# Reading an antibody interface with YoeB, one substitution at a time

A tryptophan projects from a helix of the bacterial endoribonuclease YoeB, close to the protein's first β-strand. That helix and strand form much of the site addressed by the antibody Fv examined here.

Target sequence: MKVQFASRGWEDYLAWQRDRQMLKRVNTLIEDIRRNGHQGIGKPEQLRGNWSGFWSRRIDQEHRLVYRIVDDTVQIAQCRYHYE

Starting design: VH: QVQLQQSGPRLVRPSQTLSLTCAISGDSISSSSYFWSWIRQSPSRGLEWLGRTEVDPFRSNDYAVSVKSRITVNPDTSRNQFTLQLNSVTPEDTALYYCARETFYLTGLTFKYESYWGQGTLVTVSS VL: QSALTQPASVSGSPGQSITISCTGTSSEIGYSNFINWYQQHPDKAPKVLLYEVSKRSSGVSSRFSGSKSGNTASLTISGLQAEDQADYHCSSIVIRRGWVFGGGTKLTVL

Every structure and outcome below comes from computational prediction, and none from an experiment.

Binder residues carry the prefix VH or VL, and residues without one belong to the target. Numbering runs sequentially along each chain rather than by an antibody scheme. Each mutant is compared with the parent, meaning the best design so far.

## VL I93→L

Problem. VL I93, in CDR-L3, rests against W10 and L14 on the target helix. VL I93→L: keep or toss, for predicted binding?

Solution. Toss; predicted binding worsens sharply. The mutant cannot be placed reliably on the target, so its contacts are unknown. The two side chains are similar in size and hydrophobicity, which suggests that shape matters here.

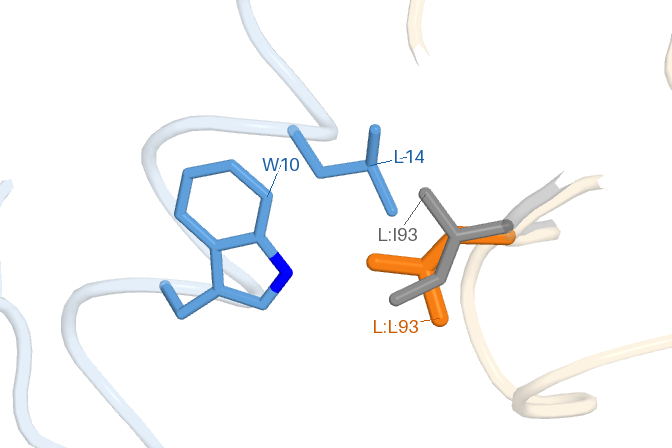
VL I93→L beside target W10 and L14, with the old side chain in gray, the new one in orange and target residues in blue. Dashes in these pictures mark polar contacts in a single prediction; the text counts only contacts that most of the models share.

## VH Y105→R

Problem. VH Y105, in CDR-H3, lies against K2 and Q4 on the target's first strand. Is the VH Y105→R mutant predicted to bind more strongly than the parent?

Solution. No, it is predicted to be weaker, and tyrosine stays. No dependable binding geometry emerges. Arginine may suffer both from lacking the ring and from bringing a positive charge toward K2.

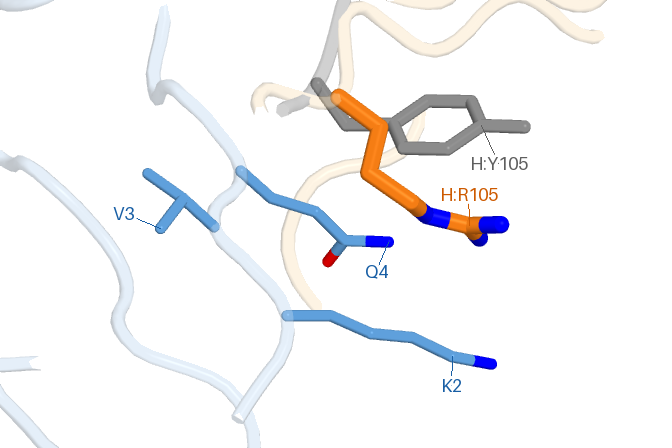
VH Y105→R with target K2, V3 and Q4.

## VH P57→I

Problem. VH P57, in CDR-H2, touches the target loop residues A6 and F54. Rate VH P57→I as positive, negative or null for predicted affinity.

Solution. Negative, most likely, so proline remains. Isoleucine contacts F54 and R68 but leaves A6. VH S33 gains a backbone hydrogen bond to Q4, while the hydrogen bond from VH S32 to Q75 and the backbone pairing of VH F104 with F5 disappear. Proline's rigidity may help seat the neighboring loops.

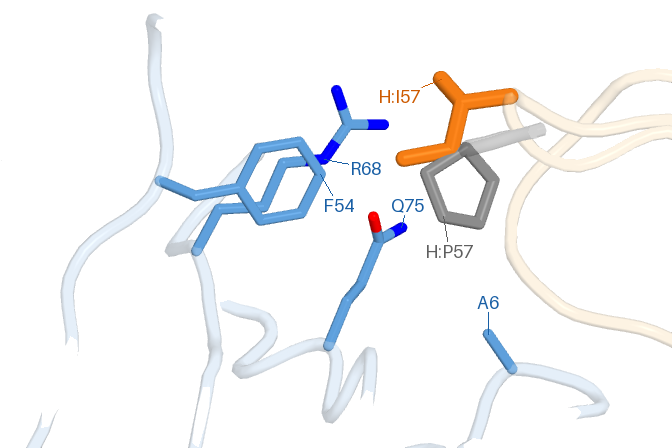
VH P57→I among target A6, F54, R68 and Q75.

## VL I93→Y

Problem. The parent still meets W10 and L14 with isoleucine. VL I93→Y: keep or toss, on modelled binding?

Solution. Keep; modelled binding improves greatly, and this mutant becomes the parent. Tyrosine preserves both contacts, and also packs against E11 and hydrogen-bonds to it. A broad ring plausibly covers this helix face better, although this substitution alone cannot separate the ring's contribution from the hydroxyl's.

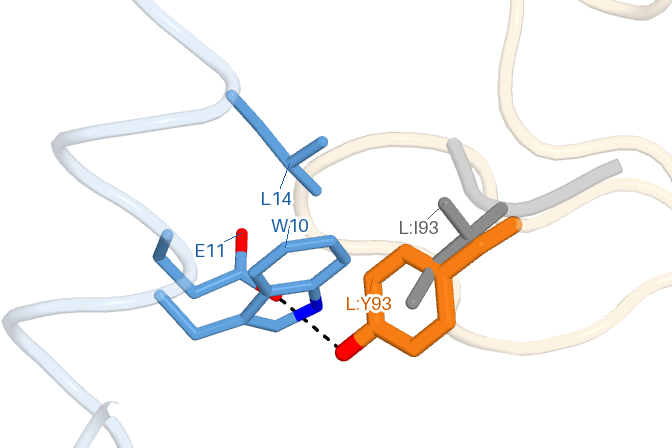
VL I93→Y with target W10, E11 and L14.

## VH S33→V

Problem. VH S33, in CDR-H1, touches only Q4. Is the VH S33→V mutant expected to be a stronger binder than the parent?

Solution. Yes, stronger in the prediction, and valine is carried forward. It nestles against Q4, A6 and Q75, and its backbone hydrogen-bonds to Q4. Nearby, VH S32 switches its hydrogen bond from Q75 to Q4, VH P57 trades A6 for R68, VH F58 reaches A6, and VH D56 loses its salt bridge with R68. The added nonpolar packing seems to outweigh that loss.

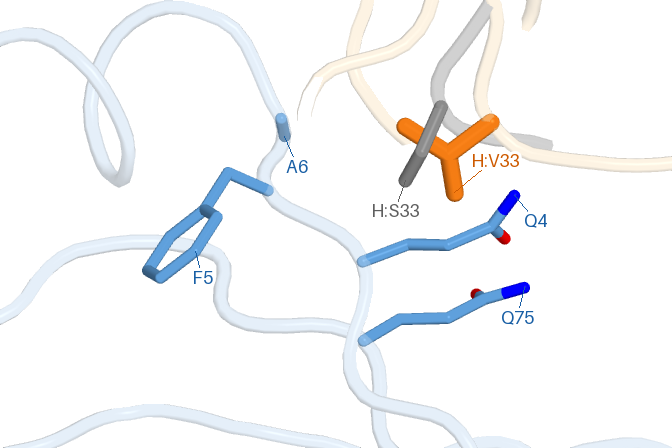
VH S33→V beside target Q4, F5, A6 and Q75.

## VH S32→G

Problem. VH S32, in CDR-H1, now hydrogen-bonds to Q4. Rate VH S32→G as positive, negative or null for computed affinity.

Solution. Null, most likely, and the parent keeps serine. Glycine only grazes Q4. The lost hydrogen bond is apparently worth little, as is common where water can supply an alternative partner.

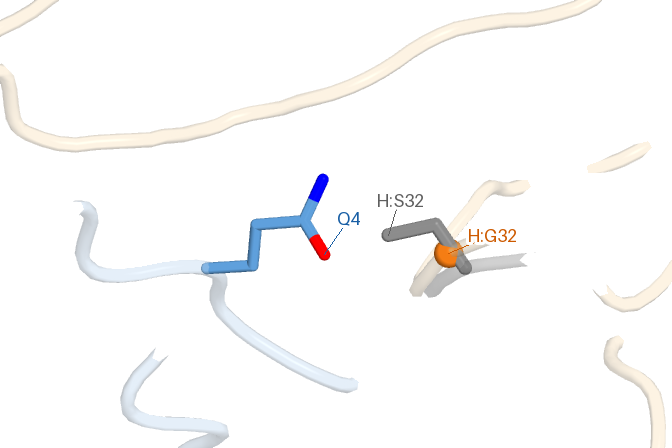
VH S32→G next to target Q4.

## VH F104→Y

Problem. VH F104, in CDR-H3, pairs its backbone with that of F5 and sets its ring against W10. VH F104→Y: keep or toss, for predicted binding?

Solution. Toss; predicted binding worsens. Tyrosine makes the same backbone bond and the same W10 contact, so the contacts do not explain the decline. One possibility is that the hydroxyl is poorly accommodated in nonpolar surroundings.

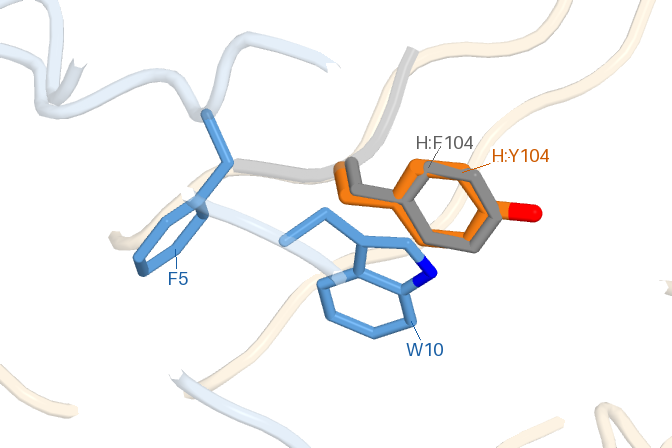
VH F104→Y with target F5 and W10.

## VH F111→L

Problem. VH F111, further along CDR-H3, also leans on W10. Is the VH F111→L mutant a stronger predicted binder than the parent?

Solution. Yes, it is computed to be stronger, and it becomes the parent. Leucine still touches W10. VH L106 gains contact with Y13, while VL F34 loses L14 and Q17. The smaller side chain may let CDR-H3 settle more closely against the helix.

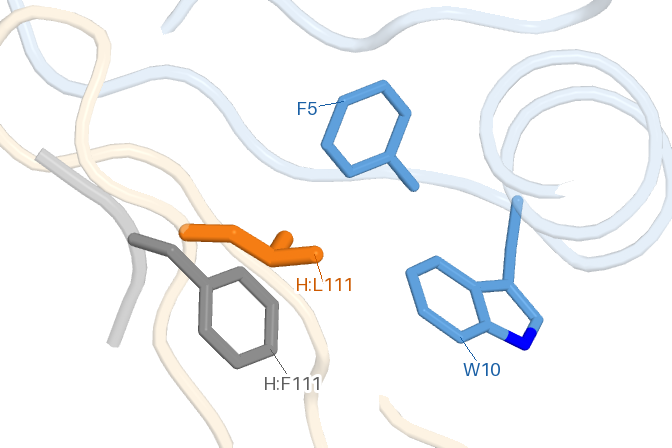
VH F111→L near target F5 and W10.

## VH E54→D

Problem. VH E54, in CDR-H2, lies against A6 and S7 and hydrogen-bonds to the S7 backbone. Rate VH E54→D as positive, negative or null for modelled affinity.

Solution. Negative, most likely, so glutamate stays. Aspartate retains that bond and adds another to S7, but no longer reaches A6. VH D62 loses its hydrogen bond to S7, VH L106 leaves Y13 and VL I95 leaves E11, although VL F34 regains L14 and Q17. The shorter side chain may reach S7 at the expense of the wider fit.

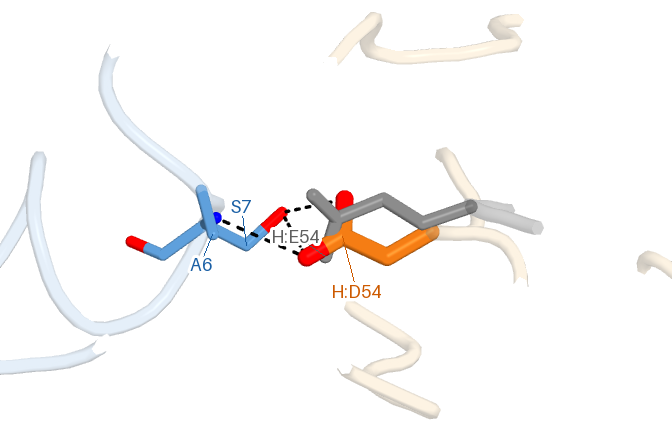
VH E54→D beside target A6 and S7.

## VH F35→W

Problem. VH F35, in CDR-H1, spans A6, S7 and W10, where strand gives way to helix. VH F35→W: keep or toss, on computed binding?

Solution. Toss; computed binding worsens. Tryptophan touches S7 and W10 and hydrogen-bonds to the F5 backbone, but gives up A6. Again VH L106 loses Y13 and VL I95 loses E11, while VL F34 recovers L14 and Q17. The larger ring probably nudges the binder out of its preferred seating.

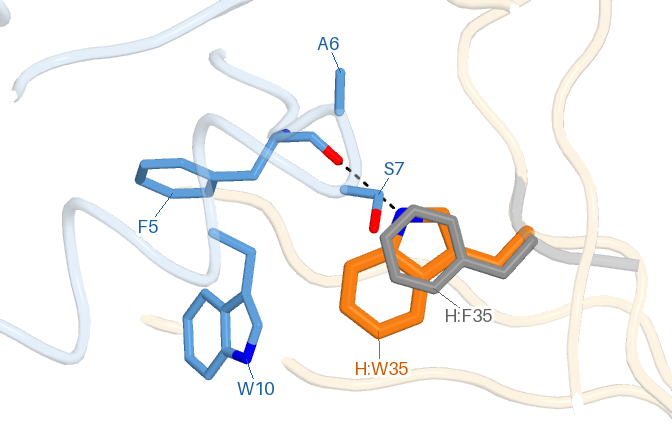
VH F35→W among target F5, A6, S7 and W10.

## VH F104→L

Problem. VH F104 still holds the F5 backbone and contacts W10. Is the VH F104→L mutant predicted to bind more strongly than the parent?

Solution. No, weaker by prediction, and phenylalanine is retained. Leucine preserves both interactions, though VH L106 slips away from Y13. Since tyrosine also does worse, this position appears to prefer an aromatic ring without a polar tip.

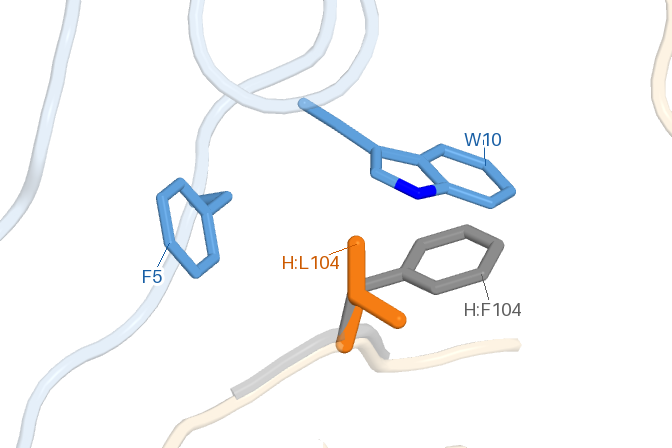
VH F104→L with target F5 and W10.

## VH L109→S

Problem. In the parent, VH L109 of CDR-H3 touches the helical residue N27. Rate VH L109→S as positive, negative or null for expected affinity.

Solution. Null, most likely, leaving the parent unchanged. Serine makes no consistent contact with the target. Leucine against polar N27 presumably offers little hydrophobic benefit to lose.

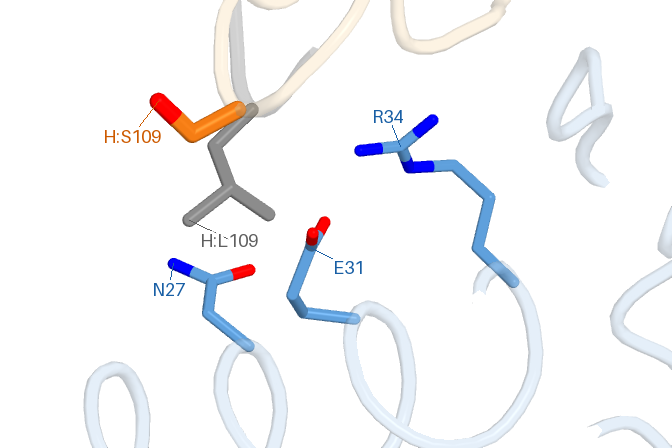
VH L109→S with target N27, E31 and R34.

## VH S32→R

Problem. VH S32 offers Q4 a hydrogen bond from a small, neutral residue. VH S32→R: keep or toss, for predicted binding?

Solution. Either. Predicted binding is essentially unaffected, and serine stays. Arginine lies against Q4 without the hydrogen bond. Together with glycine, this suggests a position tolerant of very different sizes.

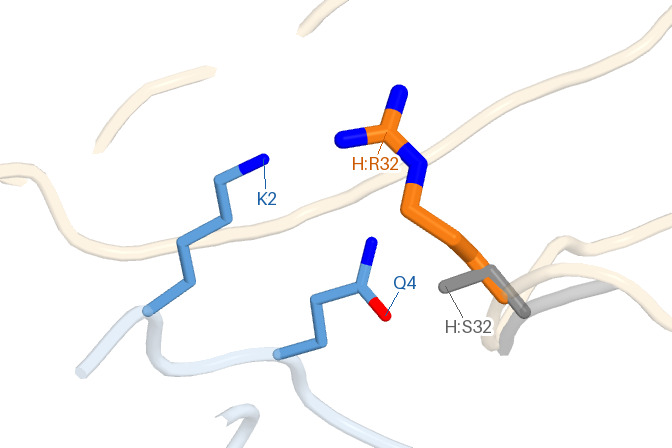
VH S32→R near target K2 and Q4.

## VL Y93→R

Problem. VL Y93 covers W10, E11 and L14 and hydrogen-bonds to the acidic E11. Is the VL Y93→R mutant a stronger modelled binder than the parent?

Solution. No, it is predicted to be far weaker, so tyrosine remains. Arginine forms a salt bridge with E11 but abandons the packing on all three residues. VH D62 loses its bond to S7 and sits near the like-charged E11, and contacts from VH L106 to Y13 and VL I95 to E11 vanish. A charge pair seems a poor replacement for covering the nonpolar helix face.

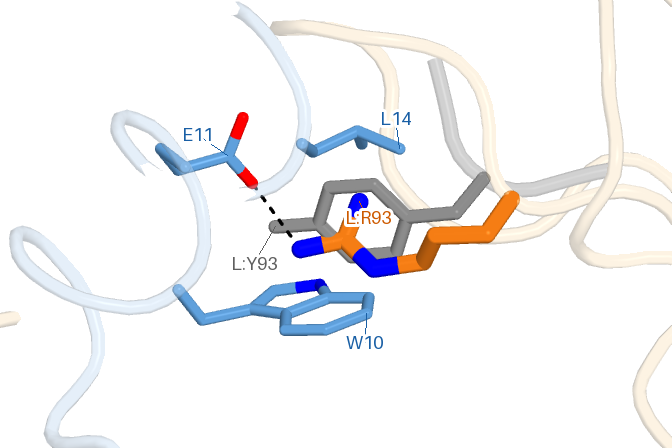
VL Y93→R beside target W10, E11 and L14.

## VH T103→S

Problem. VH T103, in CDR-H3, only brushes Q4 in the parent. Rate VH T103→S as positive, negative or null for predicted affinity.

Solution. Null, most likely, and threonine stays. Serine makes the same glancing contact, so the missing methyl group probably contributes little.

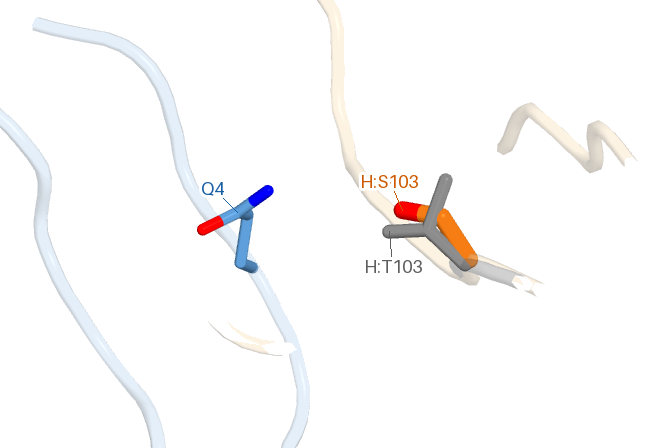
VH T103→S next to target Q4.

## VL R96→N

Problem. VL R96, in CDR-L3, hydrogen-bonds to E11 through its own backbone. VL R96→N: keep or toss, on modelled binding?

Solution. Either. Modelled binding is about the same, and the parent retains arginine. Asparagine makes the same bond, which likely explains the tolerance: a main-chain interaction can survive a change of side chain.

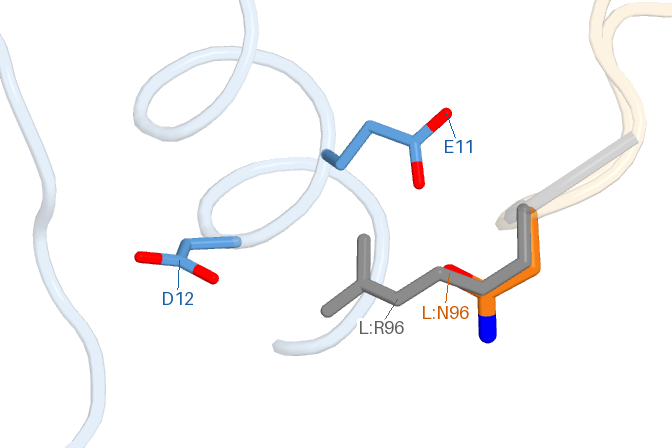
VL R96→N with target E11 and D12.

## VL Y93→F

Problem. VL Y93 sets its ring against W10, E11 and L14 and forms a hydrogen bond with E11. Is the VL Y93→F mutant expected to bind more strongly than the parent?

Solution. No, equivalent in the prediction, so tyrosine stays. Phenylalanine touches all three residues without the hydrogen bond, and VL I95 loses contact with E11. This points to the ring as the main source of tyrosine's advantage over isoleucine, leucine and arginine.

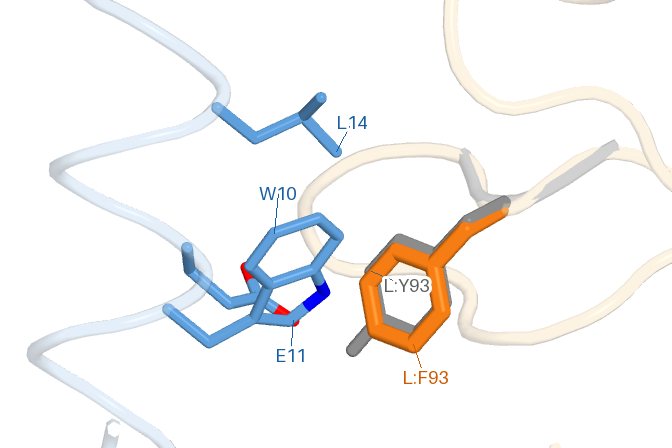
VL Y93→F with target W10, E11 and L14.

## VL Y31→R

Problem. VL Y31, in CDR-L1, rests against R18 on the target helix. Rate VL Y31→R as positive, negative or null for computed affinity.

Solution. Null, most likely, and the parent stands. Arginine still lies against R18 despite the like charges. Water may screen the repulsion, and flat guanidinium groups can stack on one another.

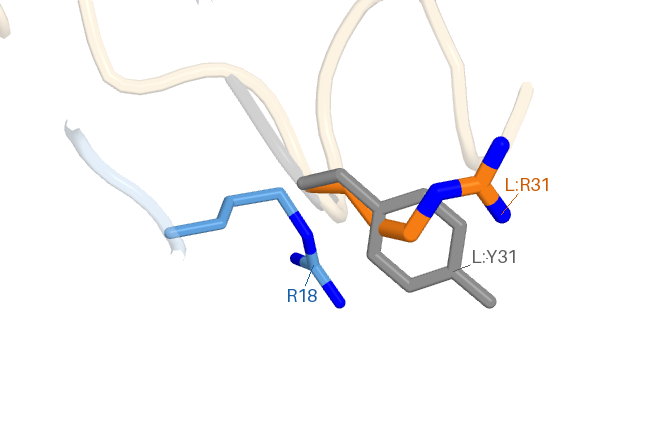
VL Y31→R beside target R18.

## The resulting design

The best design of the series carries VH S33→V, VH F111→L and VL I93→Y. Its predicted binding is far better than that of the starting design, and its interface is modelled with confidence.

Final sequence: VH: QVQLQQSGPRLVRPSQTLSLTCAISGDSISSSVYFWSWIRQSPSRGLEWLGRTEVDPFRSNDYAVSVKSRITVNPDTSRNQFTLQLNSVTPEDTALYYCARETFYLTGLTLKYESYWGQGTLVTVSS VL: QSALTQPASVSGSPGQSITISCTGTSSEIGYSNFINWYQQHPDKAPKVLLYEVSKRSSGVSSRFSGSKSGNTASLTISGLQAEDQADYHCSSYVIRRGWVFGGGTKLTVL

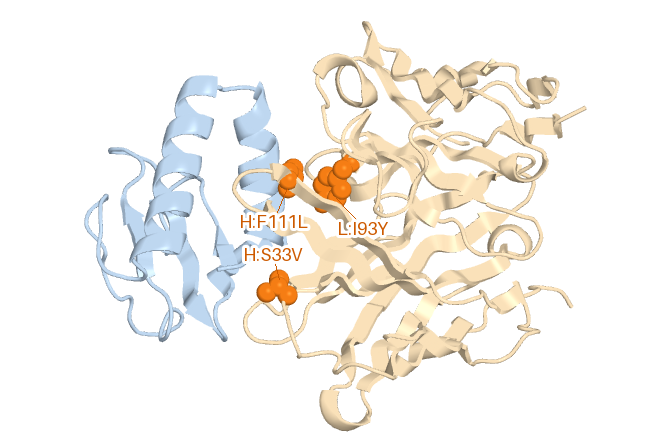
The whole final complex, with the target in pale blue, the binder in pale orange and the side chains of VH V33, VH L111 and VL Y93 as orange spheres.

## What this target wants from a binder

The predictions favor a closely fitted nonpolar surround for W10. The largest effects come at VL 93, where tyrosine or phenylalanine covers W10, E11 and L14. Among the side chains compared, phenylalanine is preferred at VH 35 and VH 104, and the smaller leucine at VH 111.

Along the first strand, the modelled backbones of VH F104 and VH L106 pair with F5 and V3. The predictions favor tyrosine over arginine at VH 105, beside K2, and a small hydrophobic valine at VH 33. In CDR-H2 they favor glutamate's reach at VH 54 and proline at VH 57. VH 32, VH 103, VH 109, VL 31 and VL 96 tolerate the substitutions tried, without gain.

The main thing to avoid is trading packing for an isolated polar bond. Aspartate at VH 54, tryptophan at VH 35 and arginine at VL 93 each gain a hydrogen bond or salt bridge, yet each loses packing and lowers predicted binding.